# Fitting a minibinder to the helices of a CtsR regulator

The surface this minibinder covered on its target, a CtsR family transcriptional regulator from Bacillota, was a largely helical strip of hydrophobic side chains bordered by charged ones. Two binder helices lay against it.

Target: MADSIELYLKQLLELSTREYILIQRGDLAVKFNCVPSQINYVLSTRFTPEKGFLVESRRGGGGYIRIIKIKGFKSRDLSVIIKDLRDKELSKEQAADIIYSLYQEKIITRREAKIMEGAVEMVDSLSSQLPSGKGKEVNKELLLTMLEAILKDK

Starting binder: EEDEKLIRKQRRRVDRFLEGLERARRSGDDDVVTVEDLSDEDFTEEEDDEDDEEVREARRRNDNETIKRIIEAVRKLLNKLIDEIERELERESR

A model of the two together, with the target as the first chain:
């Protein structure tokens, strides 16, 4: 029951052109043949800020429930990654691994990932000709610069 | 002499690489110009069948602007790196 309610509400959010849905508690109760307390259980356990959602309802429980997908959730993940990277040095391999992970988690697009990988390879080629061995700092600077460009769009 | 020739060679390599990225951006081609050793990775483009042509076009324009910003950021860093290599070689030649 709870899993079915959760799935239905997430499907409605996915189809919504806005980042929220508005639904009557009574409509859910009829659709799933359940009591309001079951709906409240699902909202309180499956639609939390930690999971990327906000739920708003009027006191009294007879009206509408608004479920908001937290805007900027994907951008927040990228901002955390950027802050974490500022204090690190990165090998070419570490930079490539980060790019692949961002693509796998759908934080960046395929085209973004391909361009970033090409840039990492080009920087590595140039850095190998530096006498100082500054490659790891340059790899970090490159990745941060590219990620900041993506974040400004989002 | 040799240092100046090396720097000109690397500036040409950077210029060719950046031109390749810009061509890939303008064409919308999934095959971004790569340094020759870029691995063959499973990057598959997925289309959203729900979208009409207007929505797909808007997505392409938005993705294109992000990629343009990435290319500009890369250009700035590569040029900075080349200038830094040139300065280091000048210091060593004294």
């Amino acid at each position: 029951m709870a899993d079915s309610i959760e799935l239905y509400l997430k499907q409605l959010l996915e189809l919504s052109t806005r980042e929220y849905i508005l639904i009557q508690r009574g409509d859910l109760a009829v659709k799933f043949n359940c009591v309001p307390s079951q709906i409240n259980y699902v909202l309180s356990t499956r639609f939390t800020p930690e999971k990327g959602f906000l739920v708003e309802s009027r006191r009294g429980g007879g009206g509408y429930i608004r479920i908001i997908k937290i805007k900027g959730f994907k951008s927040r993940d990228l901002s955390v990654i950027i802050k974490d990277l500022r204090d690190k040095e990165l090998s070419k391999e570490q930079a490539a691994d980060i790019i692949y992970s961002l693509y796998q988690e759908k934080i960046i697009t395929r085209r973004e990932a391909k361009i970033m990988e090409g840039a990492v390879e080009m920087v590595d080629s140039l850095s190998s000709q530096l006498p100082s061995g500054k490659g790891k700092e340059v790899n970090k600077e490159l990745l941060l610069t590219m990620l900041e460009a993506i974040l400004k769009d989002k | 002499e040799e240092d100046e020739k090396l720097i000109r060679k690397q500036r040409r390599r950077v210029d060719r690489f950046l031109e390749g990225l810009e061509r890939a951006r303008r064409s919308g081609d999934d095959d971004v110009v790569t340094v020759e050793d870029l691995s063959d990775e499973d990057f598959t483009e997925e289309e959203d069948d729900e979208d009409d042509e207007e929505v797909r076009e808007a997505r392409r324009r938005n993705d294109n602007e992000t990629i343009k910003r990435i290319i500009e950021a890369v250009r700035k860093l590569l040029n900075k790196l080349i200038d830094e290599i040139e300065r280091e070689l000048e210091r060593e030649s004294r």

All structures and binding outcomes here were computed by a model, not measured. Every mutation was in the binder, and each trial was compared with the best design so far.

## The loop and neighboring helices

The first trial was p.Val35His/p.Leu38Val/p.Ser39Asp/p.Asn62Lys. Val35 had rested on target Glu121 and Met122, Asn62 had grazed target Asp153, and the others had no lasting contact. Predicted binding was stronger, and all four were carried forward. His35 left the target, while Lys62 settled against Asp153, whose opposite charge may have contributed.

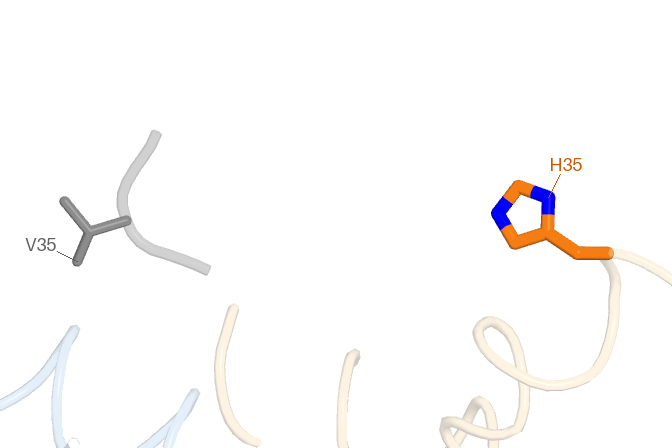
The p.Val35His site, with old side chains gray and new ones orange; target residues, blue in other close-ups, are too distant to appear. In every panel, a dashed line is a polar contact in that particular model; the text counts only contacts that most of the models share.

Next came p.Arg13Trp/p.Asp29Ile/p.Ile67Arg/p.Ile70Val. On the target, Arg13 had hydrogen-bonded to Ser125, Asp29 had brushed Arg111, and the isoleucines together had covered Arg111, Glu112, Ile115, Met146 and Ile150. The predicted loss was large, with no reliable binding arrangement. Putting a charge beside target Arg111 and Ile115 was one plausible cause.

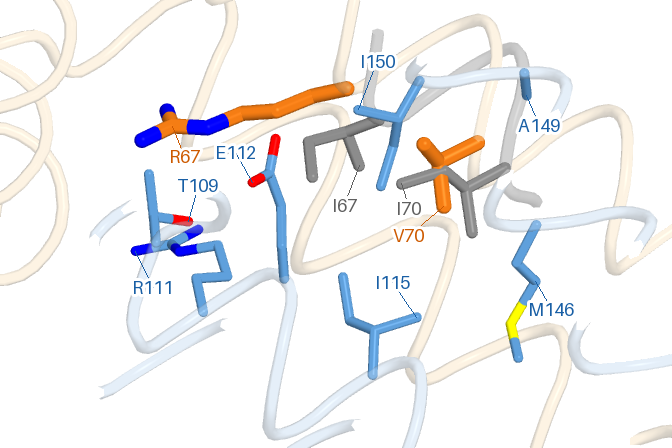
Mutations p.Ile70Val/p.Ile67Arg near target Arg111, Glu112, Ile115, Met146 and Ile150.

In p.Leu21Ser/p.Asn64Phe, the original leucine had leaned on target Ile115 and the asparagine had skimmed target Arg111. Predicted binding was much weaker, and the model could not place the binder with certainty. Small, polar serine probably covered Ile115 poorly, though Phe64 may also have mattered.

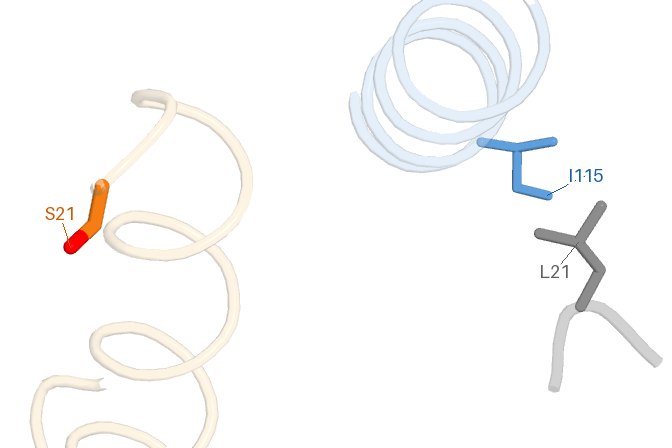
Mutation p.Leu21Ser beside target Ile115, overlaid on the earlier pose.

## Along both helices

The trial p.Leu21Trp/p.Ile70Leu/p.Leu81Arg/p.Glu84Asp revisited the contacts with target Ile115, Met146 and Ile150. It also replaced Leu81, nestled among target Val123, Leu126, Leu130 and Val138, and Glu84, salt-bridged to target Lys134. It was computed to be unfavorable. Trp21 and Leu70 touched more of the target, but Arg81 traded some hydrophobic contact for a hydrogen bond to target Ser127. Asp84, perhaps too short, lost the bridge.

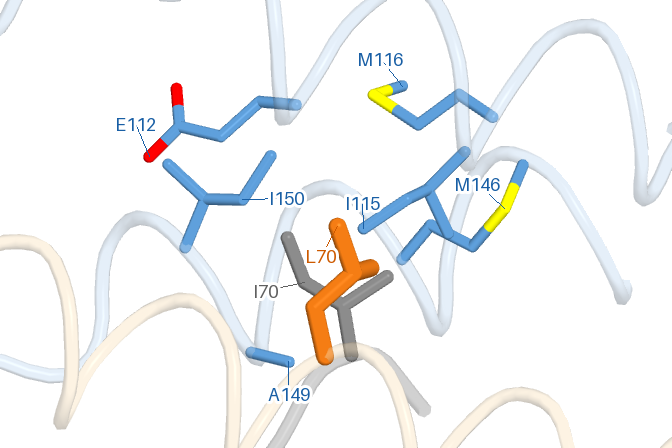
Mutation p.Ile70Leu amid target Glu112, Ile115, Met116, Met146 and Ile150.

The pair p.Arg13Glu/p.Asn64Gln replaced the hydrogen-bond partner of target Ser125 and a residue lightly touching target Arg111. A predicted loss followed. Glu13 only grazed target Met122, and Gln64 made no lasting contact. The missing hydrogen bond was a likely contributor.

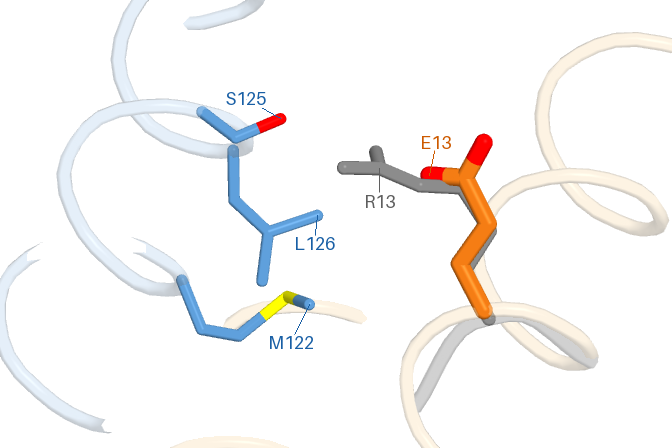
Mutation p.Arg13Glu near target Met122, Ser125 and Leu126.

With p.Leu21Phe/p.Ala73Thr/p.Glu84Leu/p.Ile85Val, the old residues had met, respectively, target Ile115; Thr145; Leu130 and Lys134; and Leu126, Gln129 and Leu130. Predicted binding weakened. Phe21 added target Lys114 and Thr73 kept its partner, but Leu84 could not form a salt bridge and the shorter Val85 missed Leu126. Those losses may have outweighed the addition.

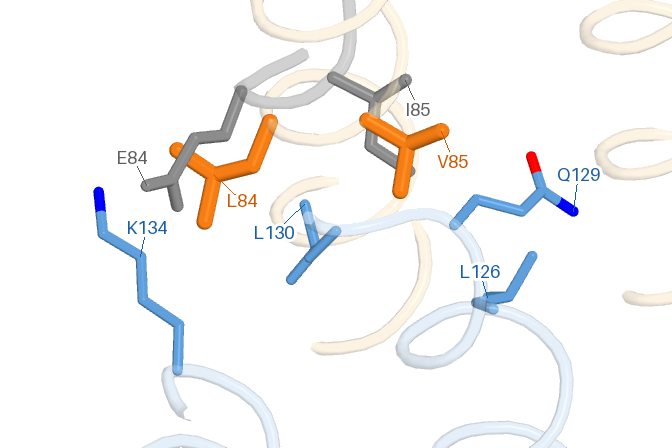
Mutations p.Ile85Val/p.Glu84Leu beside target Leu126, Gln129, Leu130 and Lys134.

## The middle of the strip

Before p.Ala24Met/p.Val74Ile, Ala24 had just reached target Arg111, and Val74 had sat against target Ala119 and Met146. The result was a predicted gain, and both mutations joined the best design so far. Met24 reached target Ile115 and Ile74 kept valine's partners, although binder Leu78 lost target Val123. Slightly fuller hydrophobic packing could explain the gain, but neither mutation was tried alone.

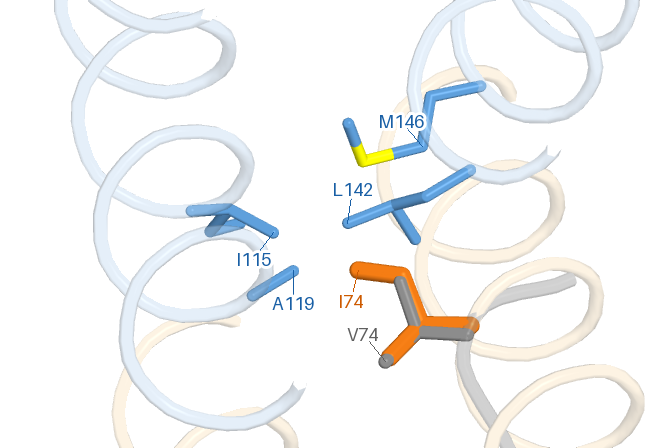
Mutation p.Val74Ile among target Ile115, Ala119, Leu142 and Met146.

The trial p.Ile70Tyr/p.Ala73Ile/p.Ile74Lys/p.Glu88Ser changed the isoleucines flanking target Met146, along with residues touching target Thr145 and Pro131. It was computed to be strongly unfavorable, yielding no dependable complex. Lysine probably brought charge into a hydrophobic patch, which the two bulkier replacements may also have crowded.

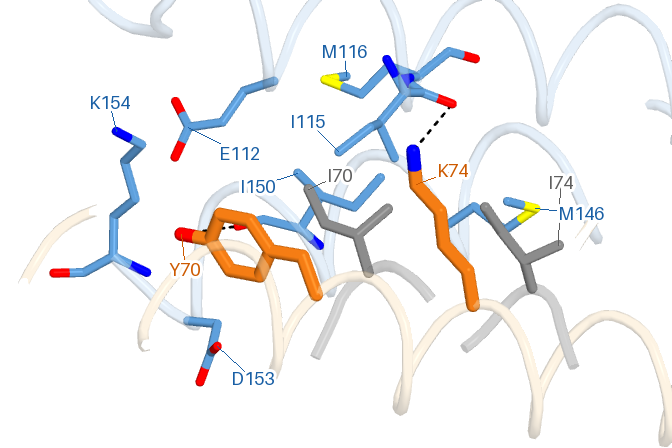
Mutations p.Ile74Lys/p.Ile70Tyr near target Glu112, Ile115, Met116, Met146 and Ile150.

## The second helix and its surroundings

In p.Thr66Leu/p.Glu84Val, the threonine had contacted target Ile150, and the glutamate target Leu130 and Lys134. Predicted binding fell sharply. Leu66 added target Glu112 and Asp153, acidic neighbors ill suited to leucine. Val84 lost the salt bridge, and binder Arg69 lost its hydrogen bond to the backbone of target Ala149. Any of these could have contributed.

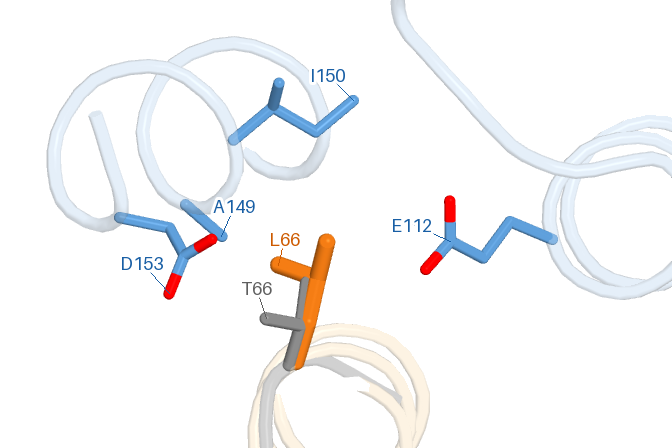
Mutation p.Thr66Leu near target Glu112, Ala149, Ile150 and Asp153.

Then came p.Asp29Pro/p.Leu77Ser, where Asp29 had brushed target Arg111 and Leu77 had lain against target Glu141 and Leu142. Predicted binding was weaker. Pro29 kept the faint contact, but Ser77 only skimmed target Leu142 and Thr145, and binder Lys80 lost its salt bridge to Glu141. Serine was probably too small and polar to replace leucine's packing.

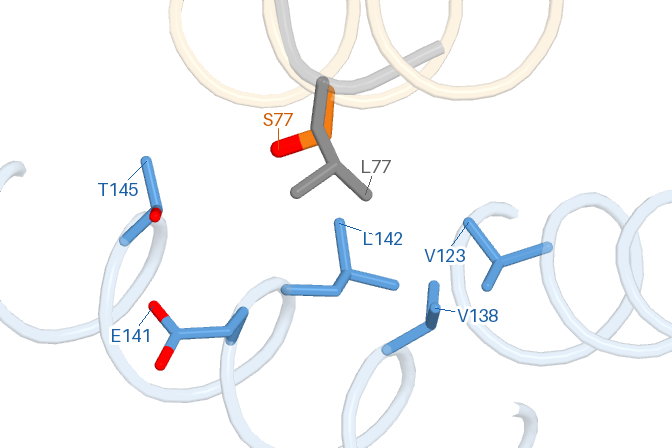
Mutation p.Leu77Ser near target Val138, Glu141, Leu142 and Thr145.

The trial p.Leu6Tyr/p.Phe17Tyr/p.Ile70His/p.Leu81Tyr altered a glancing contact with target Gln129, the ring covering target Gly118, Ala119 and Met122, and residues resting on target Met146 and Val138. The predicted loss was severe, and the binder's position became uncertain. Polar groups on rigid rings may have fitted these mostly nonpolar sites badly.

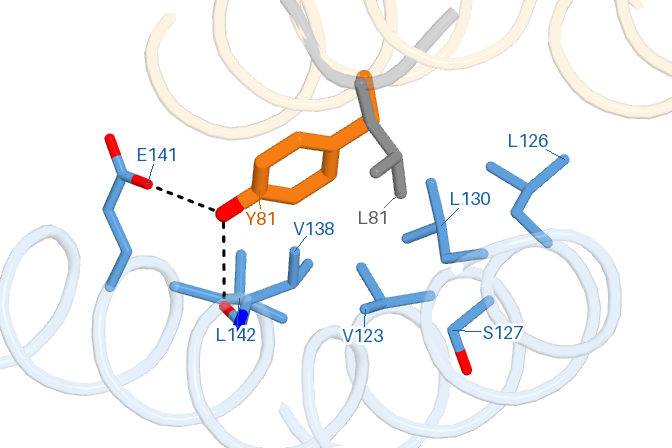
Mutation p.Leu81Tyr among target Val123, Leu126, Leu130 and Val138.

The set p.Phe17Leu/p.Asn64Pro/p.Ile67Arg/p.Arg69Leu replaced that same ring, two neighbors of target Arg111, and the arginine bonded to target Ala149 and Asp153. Predicted binding was far weaker, again without a trustworthy arrangement. Leucine could not reproduce arginine's polar bonds, proline may have disturbed the helix, and Arg67 was again a suspect.

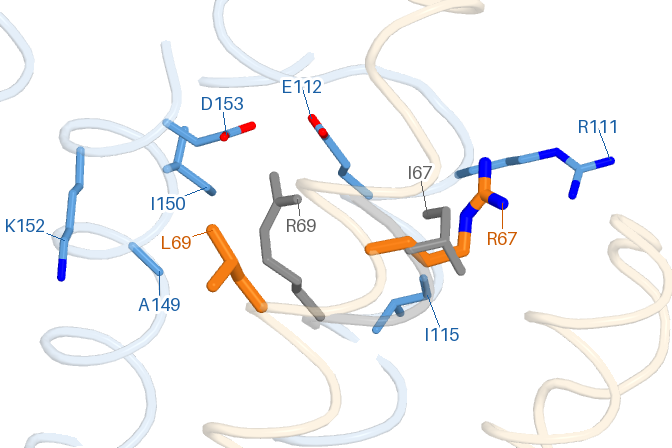
Mutations p.Ile67Arg/p.Arg69Leu near target Arg111, Ile115, Ala149 and Asp153.

With p.Leu77Tyr/p.Leu78Glu, the first leucine had touched target Glu141 and Leu142, and the second target Met122. The pair was computed to be highly unfavorable. Tyr77 made broader contact, hydrogen-bonding to target Glu141 and the Val138 backbone, but binder Lys80 lost its salt bridge. Glu78 lay against target Val123, where burying a charge was probably costly.

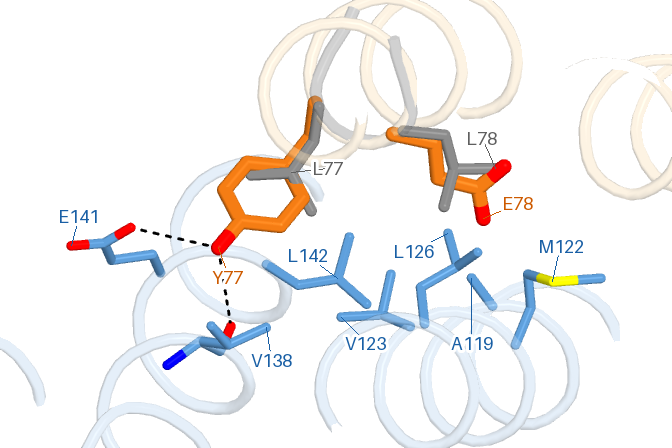
Mutations p.Leu77Tyr/p.Leu78Glu amid target Met122, Val123, Val138, Glu141 and Leu142.

## The rim

Before p.Gln10Thr/p.Arg13Tyr, Gln10 had rested on target Leu126 and Arg13 had bonded to target Ser125. A large predicted loss resulted. Thr10 made only glancing contacts, Tyr13 lay on target Met122 without the hydrogen bond, and binder Ile82 lost Leu126. The longer, flexible originals may have followed this edge better.

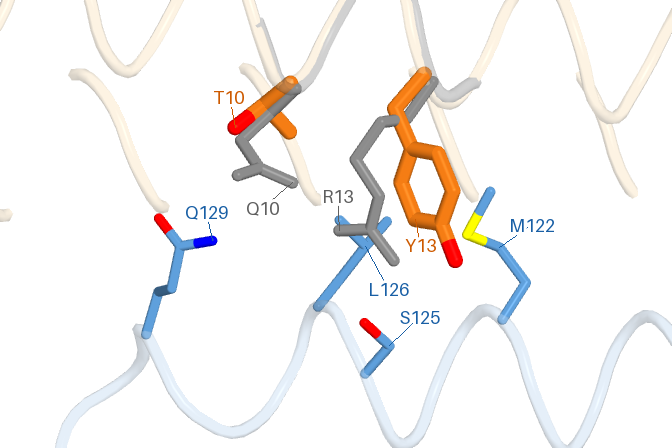
Mutations p.Arg13Tyr/p.Gln10Thr near target Met122, Ser125, Leu126 and Gln129.

The trial p.Thr66Tyr/p.Lys80His changed the threonine on target Ile150 and the lysine paired with target Glu141. Predicted binding dropped steeply. Tyr66 left Ile150 for target Glu112, Asp153 and Lys154, while His80 made no lasting contact. As with Leu66, binder Arg69 lost its backbone hydrogen bond, suggesting that bulk at position 66 disturbed it.

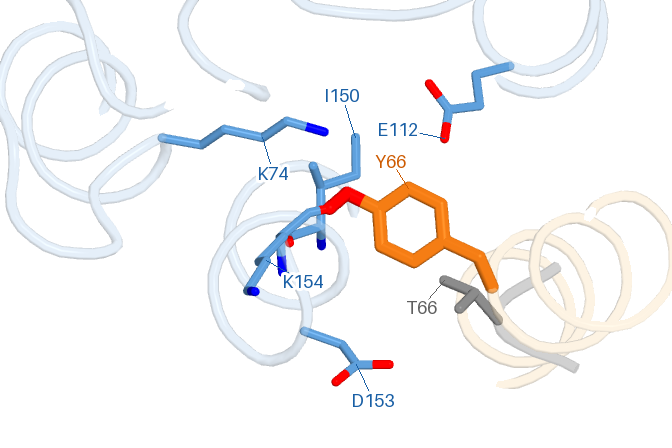
Mutation p.Thr66Tyr near target Glu112, Ile150, Asp153 and Lys154, with the old binder overlaid on the new pose.

## What the surface favored

The overall best design carried p.Ala24Met/p.Val35His/p.Leu38Val/p.Ser39Asp/p.Asn62Lys/p.Val74Ile. Its predicted binding was much stronger than the starting binder's, with a confidently modelled interface.

Final binder: EEDEKLIRKQRRRVDRFLEGLERMRRSGDDDVVTHEDVDDEDFTEEEDDEDDEEVREARRRKDNETIKRIIEAIRKLLNKLIDEIERELERESR

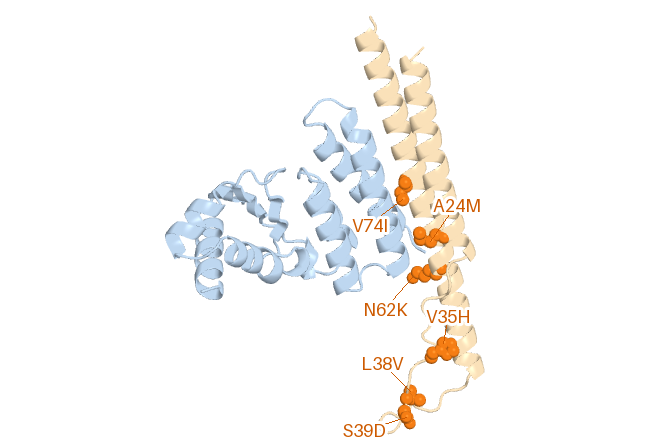
The final complex, with the target pale blue, the binder pale orange and mutated side chains as orange spheres.

Because mutations always came in groups, preferences at single positions remained inferences. The predictions favored a hydrophobic center: binder Phe17 over target Gly118, Ala119 and Met122; Leu21, Met24 and Ile67 around target Ile115; Ile70 and Ile74 on target Met146; and Leu77, Leu78, Leu81 and Ile85 along the rest of the strip.

At the rim, they favored long polar side chains: binder Gln10 by target Leu126, Arg13 by target Ser125, Lys62 and Arg69 by target Asp153, Lys80 by target Glu141, and Glu84 by target Lys134. Position 66 appeared to suit a compact residue. The predictions argued against putting charges or polar rings in the center, shrinking its leucines to serine, and giving up salt bridges, even when the variant touched more of the target elsewhere.